# Design review: an antibody Fv against a polymerase beta nucleotidyltransferase domain

The starting design is an antibody Fv that spans a largely helical surface of its target, a polymerase beta nucleotidyltransferase domain-containing protein from unclassified Candidatus Aminicenantes. The target sequence may represent just one domain of that protein. All structures here are models, and every verdict on binding comes from a computed assessment of the interface, with nothing measured.

Target sequence: MKKEIIKKIQEHLSLRKEILFAYLYGSFLEGKDFKDIDVGIYLDEEKLTRIDSIDYEITLSLSLQKEIKIPFDVKIINLAPLSFKYHVTLGYLLFCRDEAKREEFLCHTWMLYFDFLPAAKNYLKEVLYD

Starting design: VH: QVQLVQSGAEVKKPGSSVKVSCKASGGDFFIYPISWVRQAPGQGLEWMGSIETVFDTANYAQKFQGRVTITADESTSTAYMELSSLRSEDTAVYYCARLDHFGLEHWGQGTLVTVSS VL: DIQMTQSPSSVSASVGDRVTITCRASQGVGIFLNWYQQKPGKAPKLLIYAISQLASGVPSRFSGSGSGTDFTLTISSLQPEDFATYYCQQPRSGITFGQGTKVEIK

Folding the sequences together gives this model.
Amino acid sequence: MKKEIIKKIQEHLSLRKEILFAYLYGSFLEGKDFKDIDVGIYLDEEKLTRIDSIDYEITLSLSLQKEIKIPFDVKIINLAPLSFKYHVTLGYLLFCRDEAKREEFLCHTWMLYFDFLPAAKNYLKEVLYD
Amino acid sequence: QVQLVQSGAEVKKPGSSVKVSCKASGGDFFIYPISWVRQAPGQGLEWMGSIETVFDTANYAQKFQGRVTITADESTSTAYMELSSLRSEDTAVYYCARLDHFGLEHWGQGTLVTVSS
Amino acid sequence: DIQMTQSPSSVSASVGDRVTITCRASQGVGIFLNWYQQKPGKAPKLLIYAISQLASGVPSRFSGSGSGTDFTLTISSLQPEDFATYYCQQPRSGITFGQGTKVEIK
């Protein structure tokens, strides 16, 4: 069941040449209760400057829902907040057509996130122990 | 809790084949690839290959290309590694391990395969 | 294939000593560098991932560093349970392990 859904998602997204790589993340992967399927996509940078990101996300989410009959939450990750990019990239890689770009994105995201972790922990300590 | 349980030790003759199983439980079998790593007595770790189970895509170390076949069965949550044309230098402990996004975090207990005439 | 070369092949040390193991990749591996600990008769255990991040339950006396092609595992104060063989590993393109470094009690 999940295997076939993942294959349909991959096939749907891979027809869109502007998507360089995509991740499946969130509760769908955990095999527990979920209300929608979360997908992070990385777009070609030139195409990104030509689109309305919110409209693209909604239109693609609805297109996937029409085919697969499950609600989708599609998010463009190119310029997403750091913590979001990190957690999306811990997900399942649906496909990748540009490995060099993906590795650049991962290394940049993960290096920054690991540098951030000590500061985030200190902040939580100060908030929780005040 | 993910657990990987492997089939038992085997003794084989040169020229034959061996098929080792790796049954996964306590997690989603299809999220992360299953890798096969062997270790000859007194030697280091040697990656043989991995399988991505959603698309049944296996990739193999160059050294083993043509001799190893890695497969998976979704209905039993079991991965298999088959090594053909066995030689005495194939005597080793064979491990399965799950590759998550960072590394090989979950390992099977290992399967000793002894190749002797 | 990316070749991984460890040094030294073995080190003899006492409890409390600082131990340093190096790993060199034949080409850049970015952040994709892991370390494993293996005791005799046991499966390897992930120790450090992404160069410097400690795996769950790993004591803070272990640390990892490096970049590009050169990486280091350090045990700041060796404990009796740390006598084991250590492997570096790249998961970036296929999987390759270093040849291993055996840490022995003096």

Residues are numbered sequentially along each chain, without an antibody numbering scheme.

Heavy-chain CDR-H1 and CDR-H2 cover the target's first helix and the nearby L29 and Y92. Heavy-chain D28 and D56 form salt bridges with target K2 and K3, respectively, while heavy-chain V54 and F55 lie against target I6, K7, Q10 and Y92. CDR-H3 reaches target L90 and W110. The light chain follows the helix that runs through target E103, C107, W110, M111 and F114.

Each candidate is made from the best design so far, called the parent, and is compared with it.

## 1. Heavy-chain F30L/H101R

Heavy-chain F30, in CDR-H1, has no consistent contact with the target. Heavy-chain H101, in CDR-H3, rests against target L90 and hydrogen-bonds to its backbone.

The pair comes out far behind in the prediction and is dropped. The model finds no reliable way to place the antibody. A long, charged arginine may fit poorly where a compact ring meets leucine, but either mutation could be responsible.

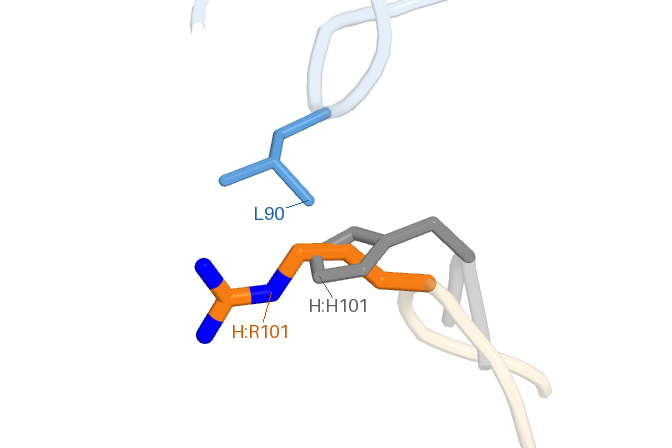
Heavy-chain H101R beside target L90, with the old side chain in gray, the new one in orange and target residues in blue. Dashes in these pictures mark polar contacts in a single prediction; some don't hold up in repeat predictions, and the text doesn't count them.

## 2. Heavy-chain I31T

Heavy-chain I31, in CDR-H1, makes a hydrophobic contact with target L29.

Computed binding goes down sharply, and the starting design remains the parent. No trustworthy bound arrangement emerges. Threonine keeps isoleucine's branching but is smaller and carries a hydroxyl, which probably makes it a poor partner for leucine.

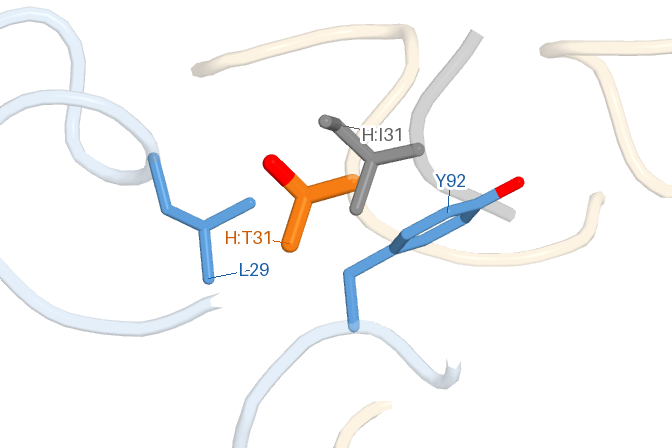
Heavy-chain I31T with target L29 and Y92.

## 3. Light-chain I31F

Light-chain I31, in CDR-L1, nestles among target C107, W110, M111 and F114.

The mutation is predicted to impair binding and is not kept. Phenylalanine still meets target W110, M111 and F114, but both it and light-chain F32 lose touch with target C107. Across the interface, heavy-chain I31 gains contact with target Y92. The larger, rigid ring may push CDR-L1 away from C107.

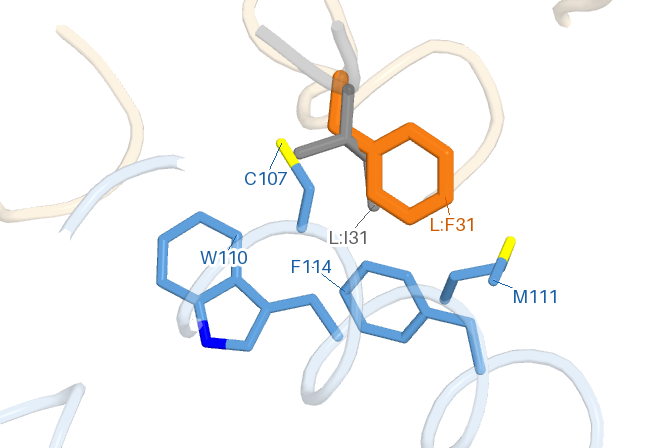
Light-chain I31F with target C107, W110, M111 and F114.

## 4. Heavy-chain T53P with light-chain I31F

Heavy-chain T53, in CDR-H2, makes a backbone hydrogen bond to target K3. Its replacement by proline is paired with the phenylalanine at light-chain 31, where isoleucine touches target C107, W110, M111 and F114.

This combination is expected to hurt badly, so the parent stands. The modelled placement is too uncertain to yield contacts. Proline restricts the backbone and lacks an amide hydrogen, so it could distort CDR-H2, although it is never tested alone.

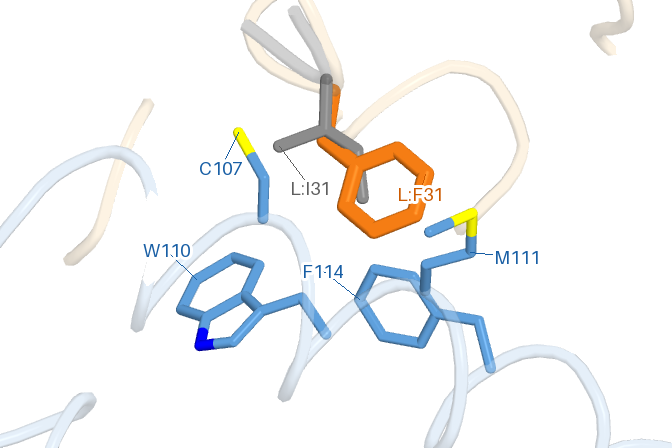
Light-chain I31F, one of this candidate's mutations, beside target C107, W110, M111 and F114.

## 5. Heavy-chain I31T with light-chain I31F

Both isoleucines change together: the heavy-chain one against target L29, and the light-chain one against the patch from target C107 to F114.

The candidate falls far behind in the prediction and is discarded. Again there is no dependable model of the complex. Each mutation is unfavorable separately, and nothing suggests that either compensates for the other.

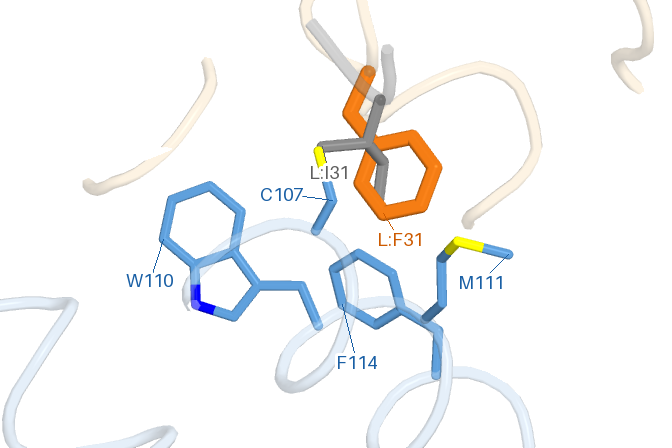
The light-chain I31F mutation with target C107, W110, M111 and F114.

## 6. Heavy-chain E52D

Heavy-chain E52, in CDR-H2, hydrogen-bonds to target Y92, a strand residue. Aspartate offers the same acidic group on a side chain one carbon shorter.

E52D is predicted to improve binding, and this candidate becomes the parent. The hydrogen bond survives, and heavy-chain F55 now also lies against target Y92. The shorter side chain plausibly lets the loop settle closer to the tyrosine, adding aromatic contact while keeping the polar one.

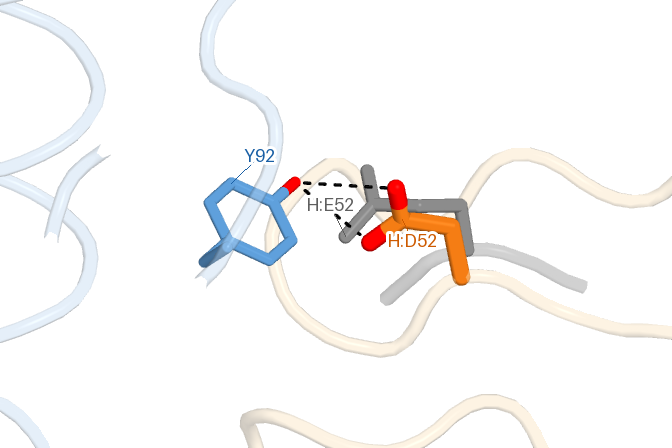
Heavy-chain E52D with target Y92.

## 7. Heavy-chain F30L/H101R

This pair is now applied to the parent carrying heavy-chain D52. Heavy-chain F30 still lacks a stable contact, and H101 still touches target L90 and bonds to its backbone.

Computed binding drops steeply, and neither mutation is carried forward. This time the contacts can be read: heavy-chain L30 meets target K2 and K3, while R101 stays against target L90 without the hydrogen bond. Since the leucine adds contacts, suspicion falls on the arginine's size and charge, but the pairing leaves the cause unsettled.

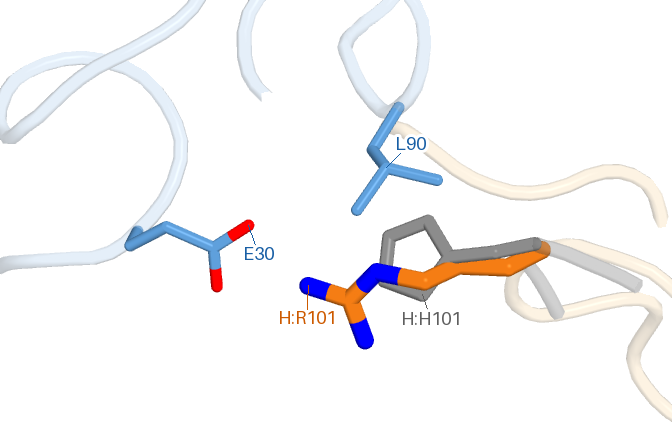
Heavy-chain H101R with target E30 and L90.

## 8. Heavy-chain I31T

Threonine again replaces the CDR-H1 isoleucine that touches target L29, now with heavy-chain D52 present.

It is predicted to diminish binding greatly, leaving the parent unchanged. The antibody cannot be placed with confidence. The same result on two backgrounds supports the inference that this position needs a substantial nonpolar side chain.

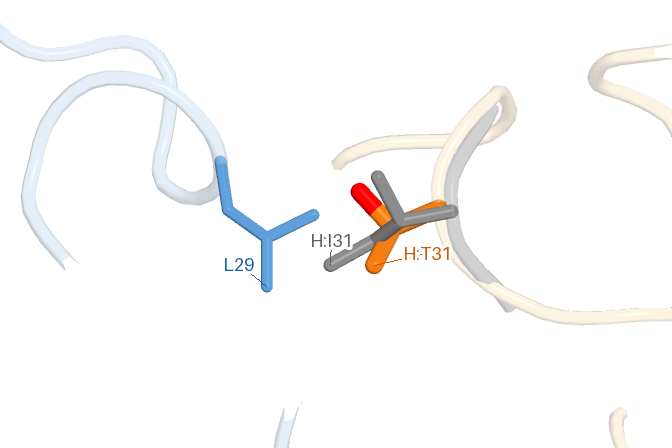
Heavy-chain I31T beside target L29.

## 9. Light-chain G30K/S93R

Light-chain G30, in CDR-L1, only grazes target C107. Light-chain S93, in CDR-L3, makes no lasting contact.

The pair comes out ahead in the prediction, and both mutations enter the parent. Light-chain K30 forms a salt bridge with target E103 and rests against C107, while light-chain R93 just brushes E103. Lysine seems well suited here, with a hydrocarbon stem for the cysteine and a positive tip for the glutamate, though the two mutations share the credit.

Heavy-chain H101 loses its hydrogen bond to the target L90 backbone. That bond therefore appears dispensable, and its loss alone is a weak explanation for candidate 7.

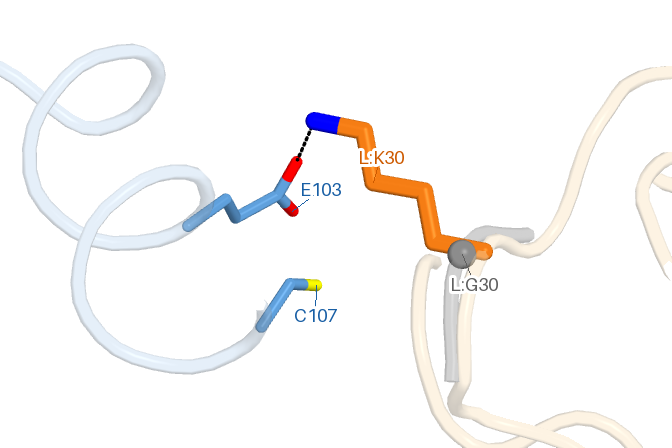
Light-chain G30K with target E103 and C107.

## 10. Heavy-chain D52Y/D56E

Both CDR-H2 aspartates have polar partners: heavy-chain D52 hydrogen-bonds to target Y92, and D56 forms a salt bridge with target K3.

These mutations are expected to hurt severely and are set aside. The prediction gives no credible binding geometry. A bulky tyrosine could crowd target Y92, consistent with aspartate being favored over the longer glutamate at this position. D56E keeps its charge but alters its reach, and may contribute too.

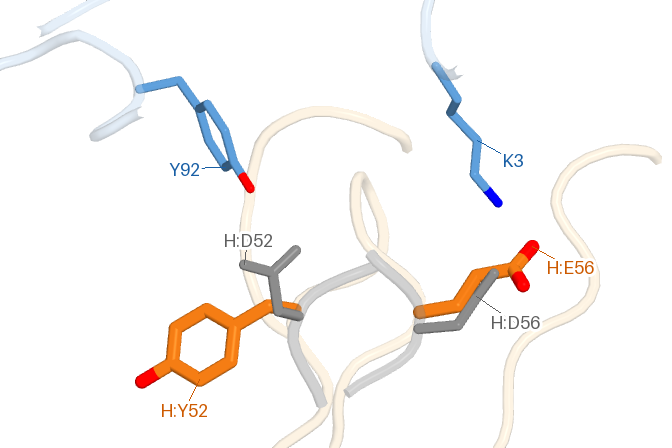
Heavy-chain D52Y/D56E laid onto the parent's pose, with target K3 and Y92.

## 11. Heavy-chain F30W

In the current parent, heavy-chain F30 has come to lie against target K2 and I6.

With tryptophan, computed binding is essentially unchanged, so the parent is retained. The larger ring touches the same target residues. There seems to be room for extra bulk but no reward for it.

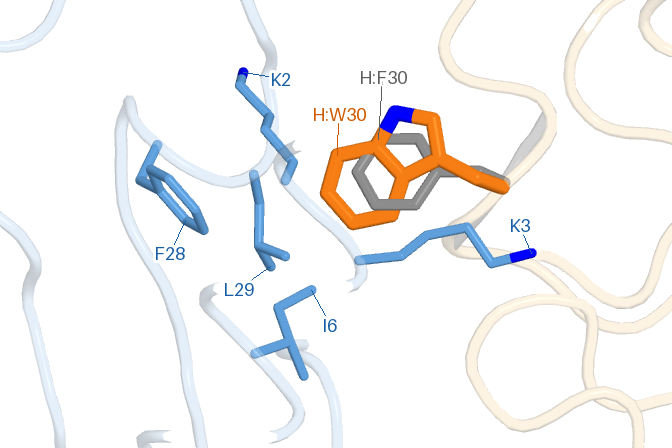
Heavy-chain F30W with target K2, K3, I6, F28 and L29.

## 12. Heavy-chain F30L with light-chain A50L

Heavy-chain F30 contacts target K2 and I6. At the other end of the interface, light-chain A50, in CDR-L2, touches target F114.

Together the leucines are predicted to boost binding, and the candidate becomes the parent. Heavy-chain L30 trades target I6 for K3 while keeping K2. Light-chain L50 reaches both target W110 and F114, probably filling space that alanine leaves open. Light-chain I31 gives up its contact with target F114, and heavy-chain H101 regains its hydrogen bond to the target L90 backbone.

Neither leucine is tested alone, so the gain belongs to the pair. F30L is evidently tolerable here, which points further toward H101R as the problem in candidates 1 and 7.

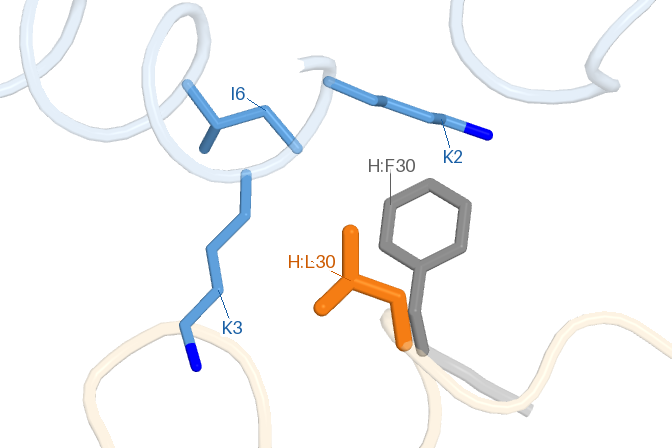
Heavy-chain F30L with target K2, K3 and I6.

## 13. Heavy-chain L30E

Heavy-chain L30 lies against target K2 and K3. Glutamate puts a negative charge beside these lysines.

Computed binding goes down by a wide margin, and the leucine stays. Glutamate keeps contact with target K2, loses K3 and forms no salt bridge. This position probably faces the lysines' hydrocarbon stems, which would explain why phenylalanine, tryptophan and leucine can all be accommodated. A charge here may shed water without gaining a partner.

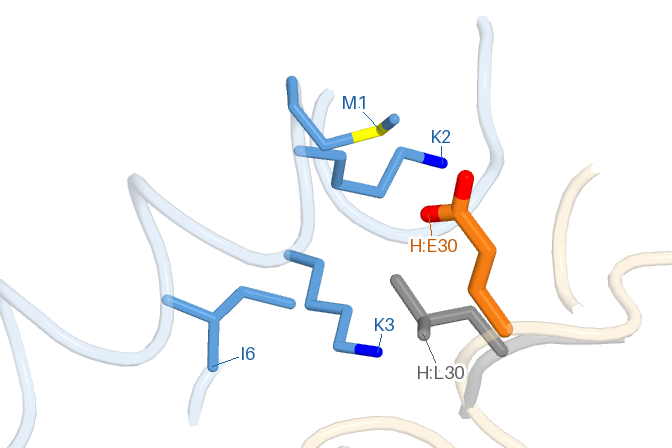
Heavy-chain L30E with target M1, K2, K3 and I6.

## 14. Light-chain Y49T

Light-chain Y49, a framework residue just before CDR-L2, touches target F114 in the current parent.

The candidate comes out about level in the prediction and is not adopted. Threonine makes no regular contact with the target. The tyrosine seems to add little, perhaps because light-chain L50 and Q53 also cover target F114.

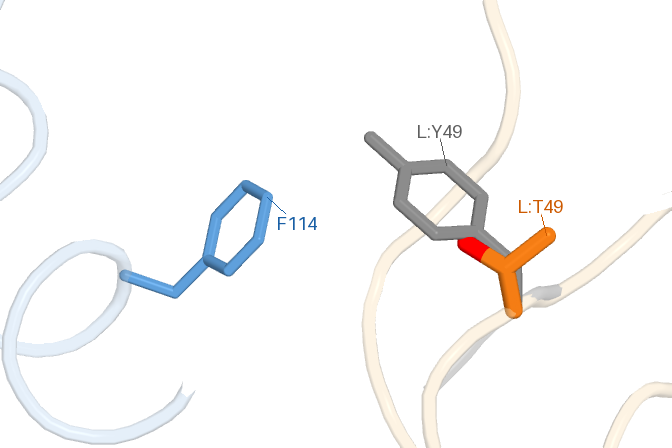
Light-chain Y49T with target F114.

## The final design and what the predictions favor

The best design is candidate 12, carrying heavy-chain F30L/E52D and light-chain G30K/A50L/S93R. It comes out far ahead of the starting design in the prediction, with a confidently modelled interface.

Final design: VH: QVQLVQSGAEVKKPGSSVKVSCKASGGDFLIYPISWVRQAPGQGLEWMGSIDTVFDTANYAQKFQGRVTITADESTSTAYMELSSLRSEDTAVYYCARLDHFGLEHWGQGTLVTVSS VL: DIQMTQSPSSVSASVGDRVTITCRASQGVKIFLNWYQQKPGKAPKLLIYLISQLASGVPSRFSGSGSGTDFTLTISSLQPEDFATYYCQQPRRGITFGQGTKVEIK

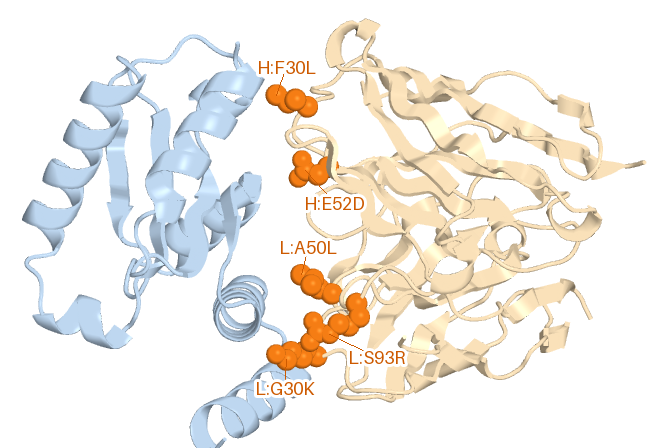
The whole final complex, with the target in pale blue, the antibody in pale orange and side chains that differ from the start as orange spheres.

Around the target's first helix, L29 and Y92, the predictions favor nonpolar side chains at heavy-chain 30 and 31, and a short acid at heavy-chain 52 with F55 alongside. Heavy-chain D28 and D56 supply the salt bridges to target K2 and K3. In the center, heavy-chain H101 and F102 cover target L90, with F102 extending to W110 and F114.

On the other helix, the predictions favor aliphatic residues at light-chain 31 and 50 against the hydrophobic patch around target W110. They also favor positive charge near target E103, which forms salt bridges with light-chain K30, R92 and R93 in the final model. The aromatic ring at light-chain 49 appears optional.

The predictions argue against glutamate at heavy-chain 30 despite the nearby lysines, threonine at heavy-chain 31 and phenylalanine at light-chain 31. Heavy-chain H101R, T53P and D52Y/D56E also warrant caution, though they appear only in combinations, so their individual effects remain uncertain.